Side-chain swaps in a minibinder against the bacterial ATP synthase epsilon chain

The starting design was a helical minibinder of 83 residues that laid its first and third helices against the strands and adjoining loops of its target, the bacterial ATP synthase epsilon chain. All structures here were computed, and every verdict on binding came from those predicted interfaces, not from measurement.

Target sequence: MSHEVPSSLKLKVISPSRLVFDGEVAEVTVPGLDGYLGILPGHRPLFMALGEGELAFHRAGRERTISVRGGYAEVTQRSVLIFINPGKDENEHSDKER

Starting design: QSYGLMSLDALINFLRSVLRNFRNDPEVQRRVKKLLEKAEKARREAKSRKERRKLERKTIKEVFRELYEVIKDYAEKEEEEKQ

Folding the sequences together gives this model.
Amino acid sequence: MSHEVPSSLKLKVISPSRLVFDGEVAEVTVPGLDGYLGILPGHRPLFMALGEGELAFHRAGRERTISVRGGYAEVTQRSVLIFINPGKDENEHSDKER
Amino acid sequence: QSYGLMSLDALINFLRSVLRNFRNDPEVQRRVKKLLEKAEKARREAKSRKERRKLERKTIKEVFRELYEVIKDYAEKEEEEKQ
């Protein structure tokens, strides 16, 4: 019998034109309407609208960000499926080097 | 928490954008048009605010999961073409 909580989330992000990301992450931060929400594995089921801001997560020790101008997220204990309306630039903000 | 911005109207607009972006793929066209029809039917059938929210949640969940599969299948087909 499997245990209740995985150690990672299956994160899937799509836009109207392509599959933006599909992989496992430890957490994802989303721009909700009332502020940012951090989502970890085992989060209660949740359907939420997204506002304007940046979707952020870490992959291989590096933070990635995706610009969002509205969207929708379906959260489960094991996965997050996010549909985005891209910002001014079509999801090309993944590595903000300084 | 609120999901009013991603309503059935927003879902329908998203699906129409997908149809425009994949106009040259008959399988995507067929599959997404069925999803669009489902979303439009759900929007029309809601009779009250409470019933509408429940129907929206169910429909959005189903449609997004199927839409992910459509886009994933397309992406896999593109990978196959590089062979």

In the binder's first helix, Phe14, Ser17, Val18, Asn21 and Phe22 gathered around the target's Pro16–Ser17 loop. The third helix crossed the strands, setting Ile60, Phe64, Leu67, Tyr68 and Ile71 on a largely hydrophobic surface that included the target's Ile14, Leu19, Tyr72, Leu81 and Phe83. Binder Arg65 formed a salt bridge with target Glu74. Each trial made swaps in the best binder so far, called the incumbent.

The first trial swapped Asn21 to Met and Arg65 to Asn. Asn21 had hydrogen-bonded to the backbone of target Pro16, and Arg65 had paired with target Glu74. There was reason to expect much weaker binding. The variant could not be placed reliably, perhaps because methionine cannot donate that hydrogen bond and asparagine has no charge for the salt bridge.

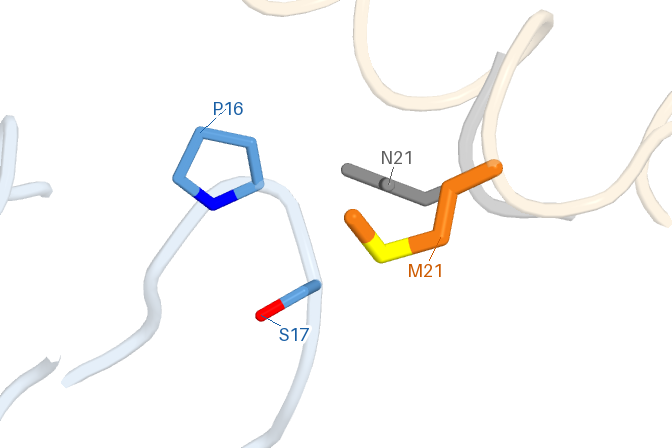
Asn21 to Met near target Pro16 and Ser17, with the variant overlaid on the earlier pose, the old side chain in gray, the new one in orange and target residues in blue. Only one of the repeated predictions is pictured each time, with dashes for its possible hydrogen bonds; the text follows the consensus of the predictions, so the two can differ.

Next came Ser2 to Trp and Ile71 to Trp. Ser2 had grazed target Leu33 and Met48, while Ile71 had rested on target Ile14 and Leu19. Of the two designs, the incumbent was the better predicted binder. No dependable pose emerged, and an indole may have been too bulky for the isoleucine's site.

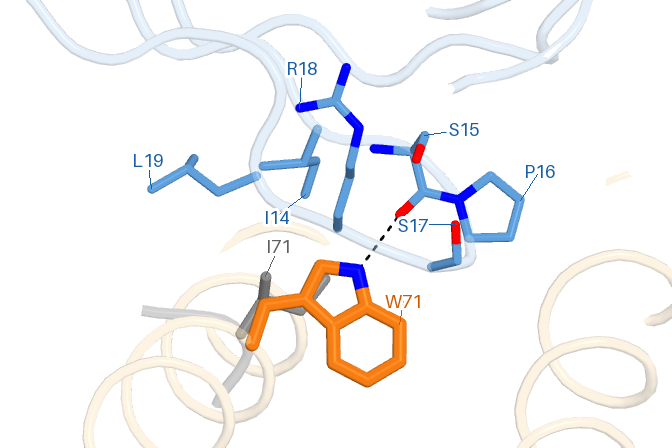
Ile71 to Trp beside the target stretch from Ile14 to Leu19.

The third trial changed Ile60 to Phe and Phe64 to Leu. Both old residues had touched target Tyr72, and Phe64 had also met target Phe83. The prediction was that the variant probably bound more tightly, and it became the incumbent. The new residues kept the same partners, though binder Phe14 lost target Ser15. Moving the aromatic ring one helical turn may have improved the fit around target Tyr72, but neither swap was tested alone.

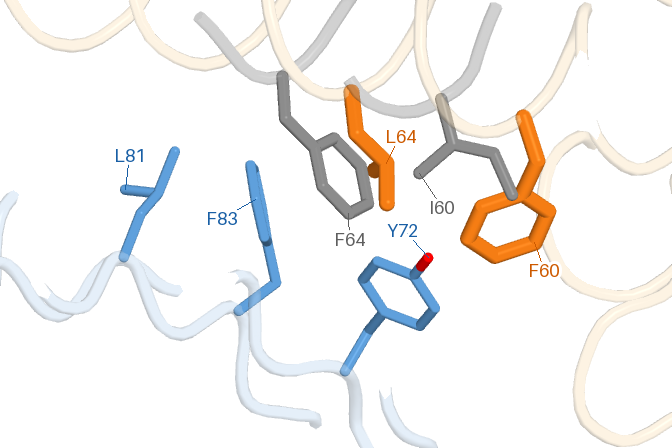
Ile60 to Phe and Phe64 to Leu with target Tyr72, Leu81 and Phe83.

Leu5 to Tyr was then paired with Ile71 to Thr. Leu5 had lain against target Leu33, and Ile71 against target Ile14 and Arg18. As modeled, the pair appeared to impair binding severely. The placement was uncertain, but a small, polar threonine would plausibly cover target Ile14 less well.

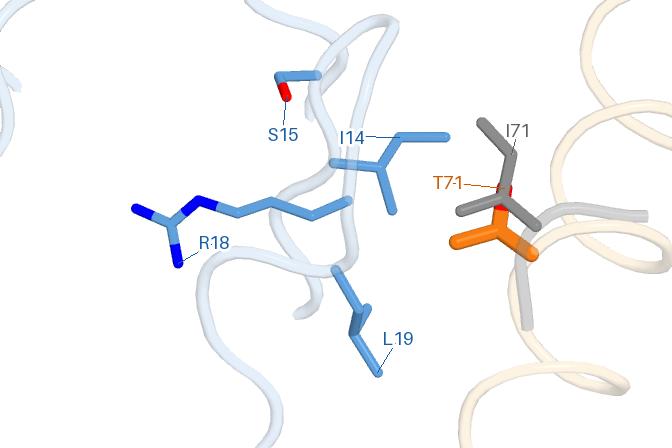
Ile71 to Thr, overlaid on the earlier pose, with target Ile14, Ser15, Arg18 and Leu19.

The fifth trial swapped Asn21 to Tyr and Arg65 to His. Asn21 had touched target Pro16 and Ser17, and Arg65 had bridged to target Glu74. The computed outcome was a loss of binding. Tyr21 reached only target Ser17, and His65 found no steady partner, so either site could have contributed.

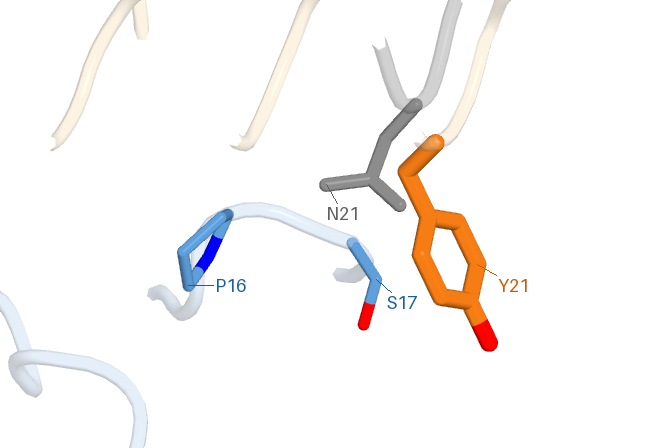
Asn21 to Tyr beside target Pro16 and Ser17.

Ser17 to Phe and Lys61 to Trp replaced residues that had leaned on target Pro16 and Phe47, respectively. The variant's affinity was estimated to be far below the incumbent's. Its pose was unresolved, and the large rings may have crowded the helices off the surface.

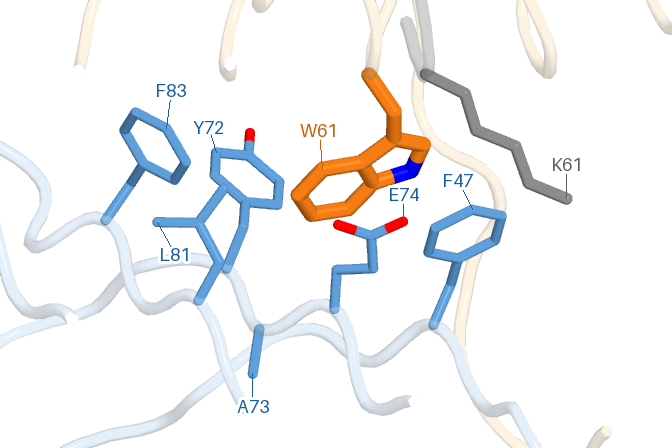
Lys61 to Trp among target Phe47, Tyr72, Glu74, Leu81 and Phe83.

The seventh trial took Phe22 to Gln and Leu67 to Trp. Phe22 had covered target Ser17, and Leu67 had met target Phe83. The swaps were expected to weaken binding greatly. With no trustworthy pose, lost packing at the loop and excess bulk over the strands were only possible explanations.

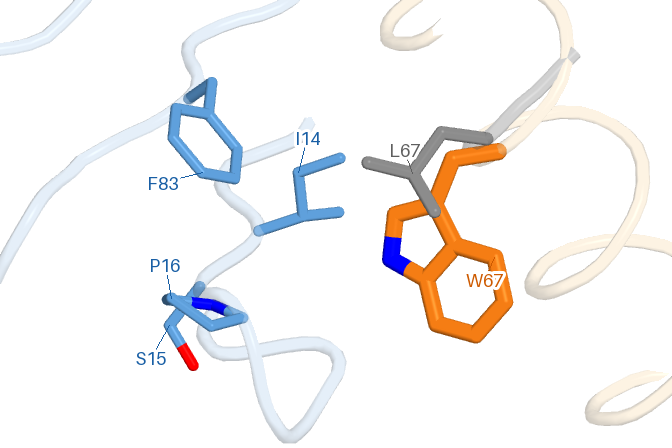
Leu67 to Trp with target Ile14, Ser15, Pro16 and Phe83.

Val18 to Tyr came with Tyr68 to Gln. Val18 had touched target Pro16, while Tyr68 had spanned target Lys12, Ile14, Leu81 and Phe83. The incumbent was by far the better binder in the prediction. The variant had no clear placement, and glutamine probably could not replace the ring's broad packing, although the larger residue at 18 may also have interfered.

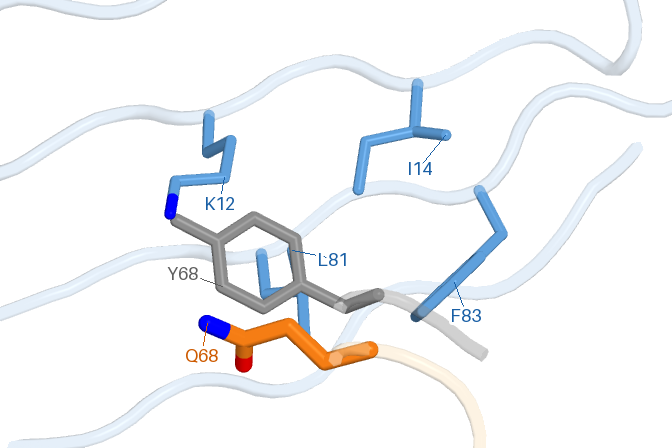
Tyr68 to Gln with target Lys12, Ile14, Leu81 and Phe83.

The ninth trial swapped Ser17 to Gln and Lys61 to Ala. The old residues had contacted target Pro16 and Phe47, respectively. By computation, this probably left the binder holding more tightly, and both swaps were carried forward. Gln17 stayed on target Pro16, while Ala61 only brushed target Phe47 and Glu74. Binder Phe14 regained target Ser15 and binder Leu67 reached target Ile14, though binder Tyr68 left target Phe83. Less bulk at 61 or a longer polar side chain at 17 may have let the helices settle better.

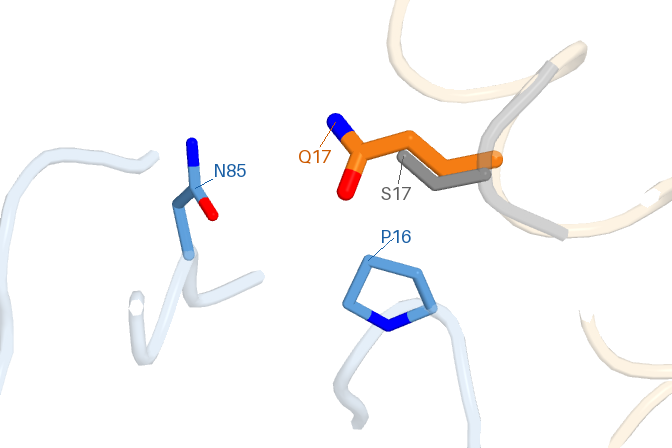
Ser17 to Gln near target Pro16 and Asn85.

Asn21 to Arg and Phe60 to Arg followed. Asn21 had hydrogen-bonded to the target's Pro16 backbone, and Phe60 had sat against target Phe47 and Tyr72. In the model, binding appeared badly impaired. No reliable pose was found, and long, charged side chains plausibly suited neither a close backbone contact nor an aromatic patch.

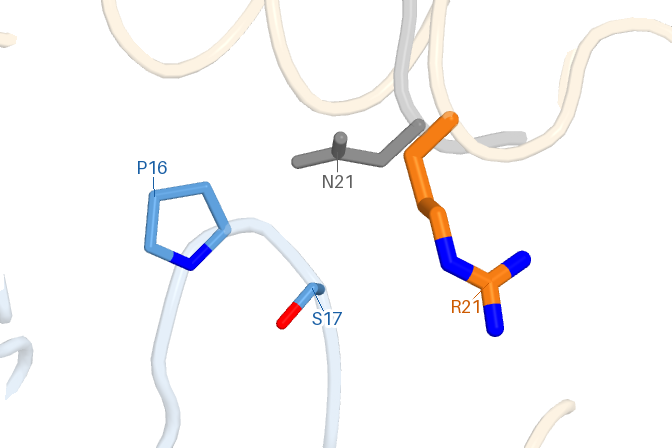
Asn21 to Arg, overlaid on the earlier pose, with target Pro16 and Ser17.

The eleventh trial changed Tyr3 to Ile and Tyr68 to Trp. Tyr3 had no stable partner, whereas Tyr68 had lain on target Lys12, Ile14 and Leu81 and hydrogen-bonded to target Asp22. The predicted result was a loss of binding. Ile3 skimmed target Leu33, and Trp68 kept the packing but not the hydrogen bond, which suggested that the tyrosine hydroxyl mattered.

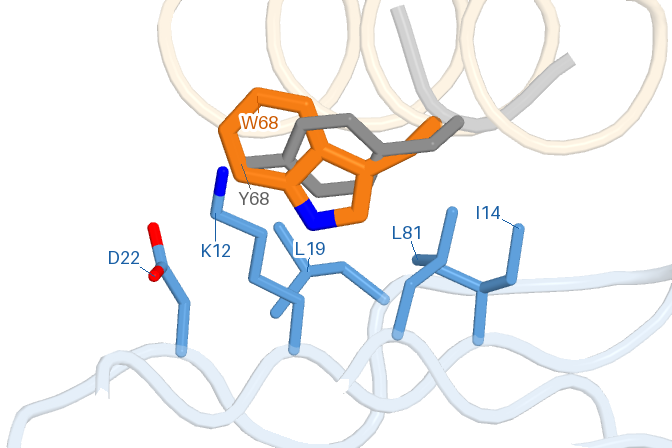
Tyr68 to Trp with target Lys12, Ile14, Leu19, Asp22 and Leu81.

Phe14 to Ile was tried with Asp25 to Ser. Phe14 had touched target Ser15, Pro16 and Phe83, and Asp25 had made no lasting contact. Estimated affinity was close to that of the incumbent, which was retained. The binder took a different pose, with its Ile14 on the target's Lys12, Ile14 and Leu19 and its Ser25 still free. A similar outcome thus concealed a different interface.

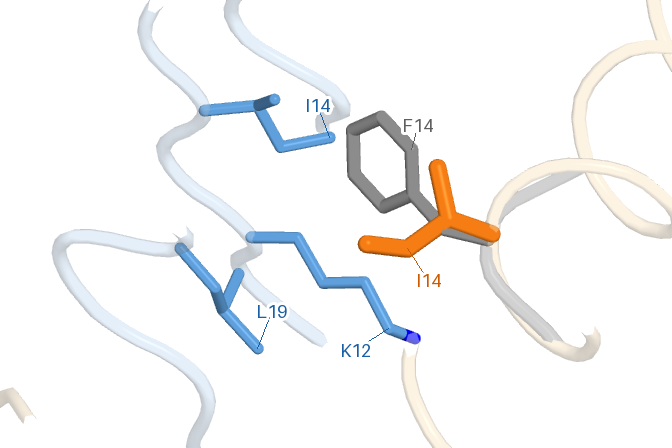
Phe14 to Ile with target Lys12, Ile14 and Leu19, the old binder overlaid on the new pose.

The thirteenth trial swapped Arg65 to His and Tyr68 to Glu, replacing the polar partners of target Glu74 and Asp22. There was reason to expect weaker binding. His65 hydrogen-bonded to target Glu74, and Glu68 kept its packing partners while forming a salt bridge with target Lys12. These apparently did not repay the original bonds. Binder Lys72 also came near the like-charged target Lys12, and binder Leu67 lost target Ile14.

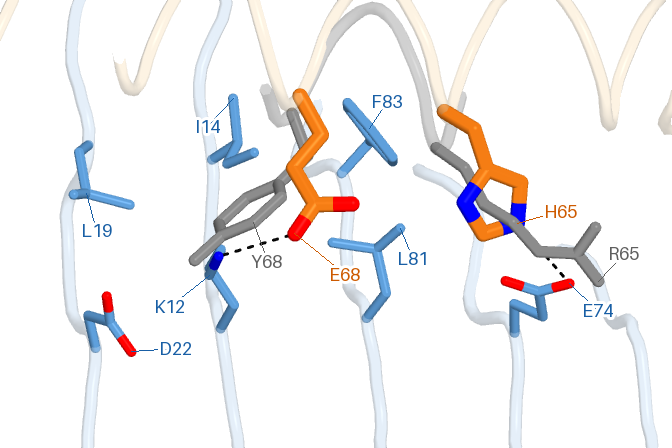
Arg65 to His and Tyr68 to Glu with target Lys12, Ile14, Asp22, Glu74 and Leu81.

Asn24 to Asp accompanied Phe60 to Ile. Asn24 lay in a loop without a steady partner, and Phe60 had met target Phe47 and Tyr72. Between variant and incumbent, the prediction favored the incumbent. Ile60 held target Phe47 but lost target Tyr72, consistent with a ring spanning that patch better.

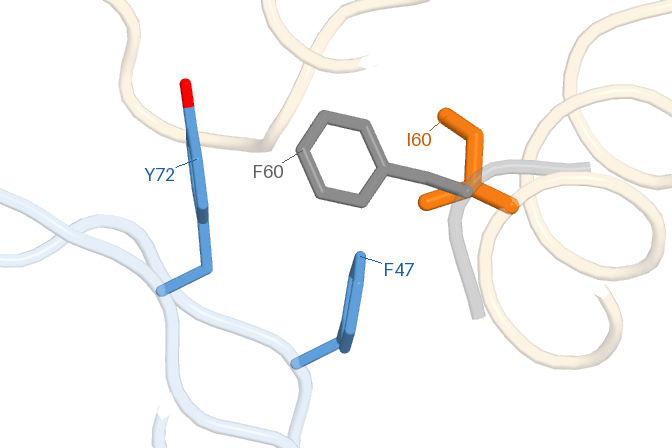
Phe60 to Ile against target Phe47 and Tyr72.

The fifteenth trial took Tyr3 to Trp and Arg57 to Leu. Tyr3 had no regular contact, and Arg57 had just reached target Phe47. As modeled, the variant probably bound less tightly. Trp3 settled on target Phe47 and Leu57 held nothing steadily, changes that did not clearly explain the loss.

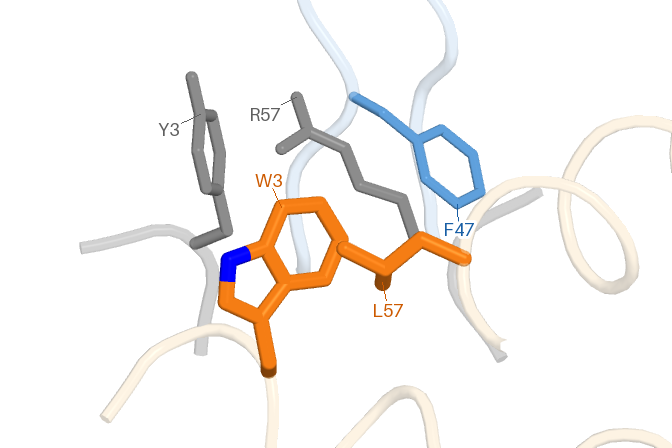
Tyr3 to Trp and Arg57 to Leu near target Phe47, the old binder overlaid on the new pose.

Tyr3 to Phe and Ser48 to Glu altered loop residues that had no persistent target contact. The modeled swaps appeared to impair binding sharply. Phe3 met target Leu33, Glu48 stayed unengaged, and binder Ala75 lost target Leu19. The contacts did not account for so large a drop.

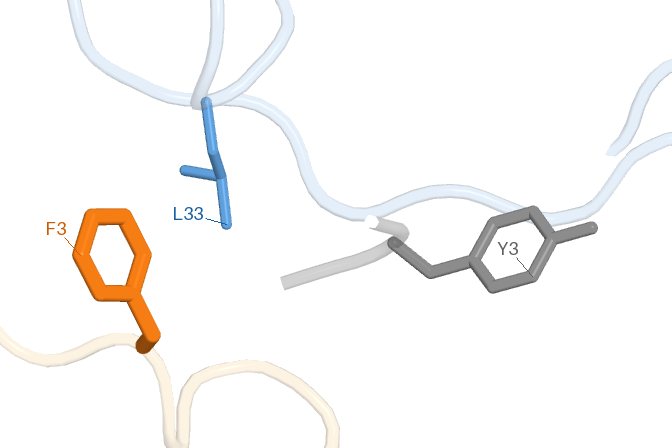
Tyr3 to Phe near target Leu33, the old binder overlaid on the new pose.

The seventeenth trial swapped Ala61 to Leu and Lys72 to Asn. Ala61 had lightly touched target Phe47 and Glu74, and Lys72 had grazed target Asp22. The computed outcome was a loss of binding. Leu61 pressed on target Phe47 and Asn72 skimmed target Leu19, but binder Tyr68 lost its hydrogen bond to target Asp22, and the contacts gained in the ninth trial disappeared. Bulk at 61 may have shifted the helix.

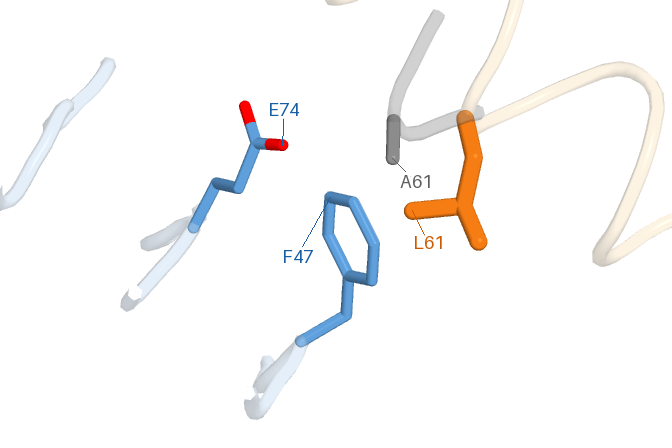
Ala61 to Leu beside target Phe47 and Glu74.

Gln17 to Met came with Arg57 to Tyr. Gln17 had rested on target Pro16, and Arg57 had brushed target Phe47. Affinity was estimated to be about that of the incumbent, which stayed. Met17 kept the proline contact and Tyr57 lay against target Phe47, suggesting that 17 tolerated another long, flexible side chain.

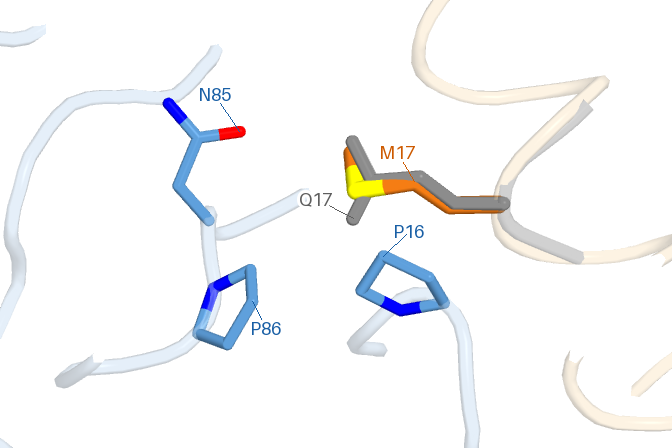
Gln17 to Met with target Pro16, Asn85 and Pro86.

The nineteenth trial changed Phe14 to Ile and Gln17 to Glu. Both old residues had touched target Pro16, and Phe14 had also met target Ser15 and Phe83. There was reason to expect much stronger binding, and the variant became the incumbent. Binder Ile14 lay against target Tyr72, Phe83 and Pro86, while Glu17 spanned target Pro16 and Pro86. Binder Leu5 picked up target Leu33 and Ala49, and binder Arg65 reached target Leu81. The smaller residue at 14 may have allowed closer seating, but it had brought no gain alongside Ser25, so the credit stayed with the pair.

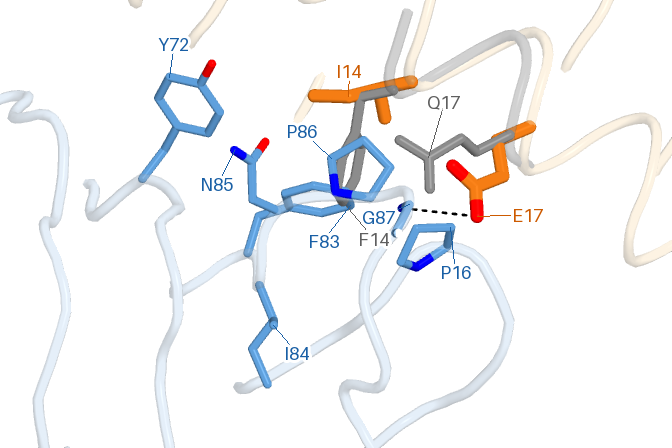
Phe14 to Ile and Gln17 to Glu with target Pro16, Tyr72, Phe83 and Pro86.

That variant was the best overall, with a confidently modeled interface and far better predicted binding than the start. It carried Phe14 to Ile, Ser17 to Glu, Ile60 to Phe, Lys61 to Ala and Phe64 to Leu.

Final design: QSYGLMSLDALINILREVLRNFRNDPEVQRRVKKLLEKAEKARREAKSRKERRKLERKTFAEVLRELYEVIKDYAEKEEEEKQ

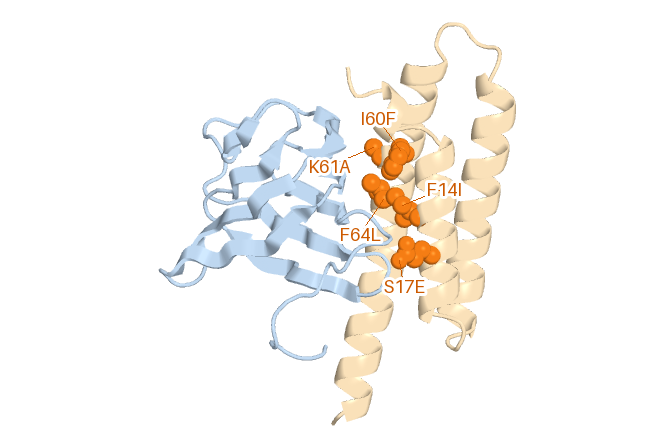
The final complex, with the target in pale blue, the binder in pale orange and side chains that differ from the start as orange spheres.

The predictions favored well-fitted hydrophobic cover of the target's Phe47, Tyr72 and Phe83, supplied by a binder with phenylalanine at 60, aliphatic residues at 14 and 64, and a small residue at 61. Medium-sized hydrophobic side chains at binder positions 67 and 71 suited the surface around target Ile14. At the target's Pro16 loop, the preferred binder kept Val18 and Phe22 and had a long, flexible side chain at 17, best of all glutamate together with isoleucine at 14.

They also favored keeping the binder's polar anchors: Asn21 to the backbone of target Pro16, Arg65 to target Glu74, and Tyr68 to target Asp22. Every variant that replaced one was predicted to bind worse, although paired swaps left individual blame uncertain. On the same evidence, the things to avoid were large aromatics at binder positions 17, 18, 61, 67 and 71, a charge at 60 and a small polar residue at 71, while added aromatic bulk near the binder's N-terminus brought no predicted benefit.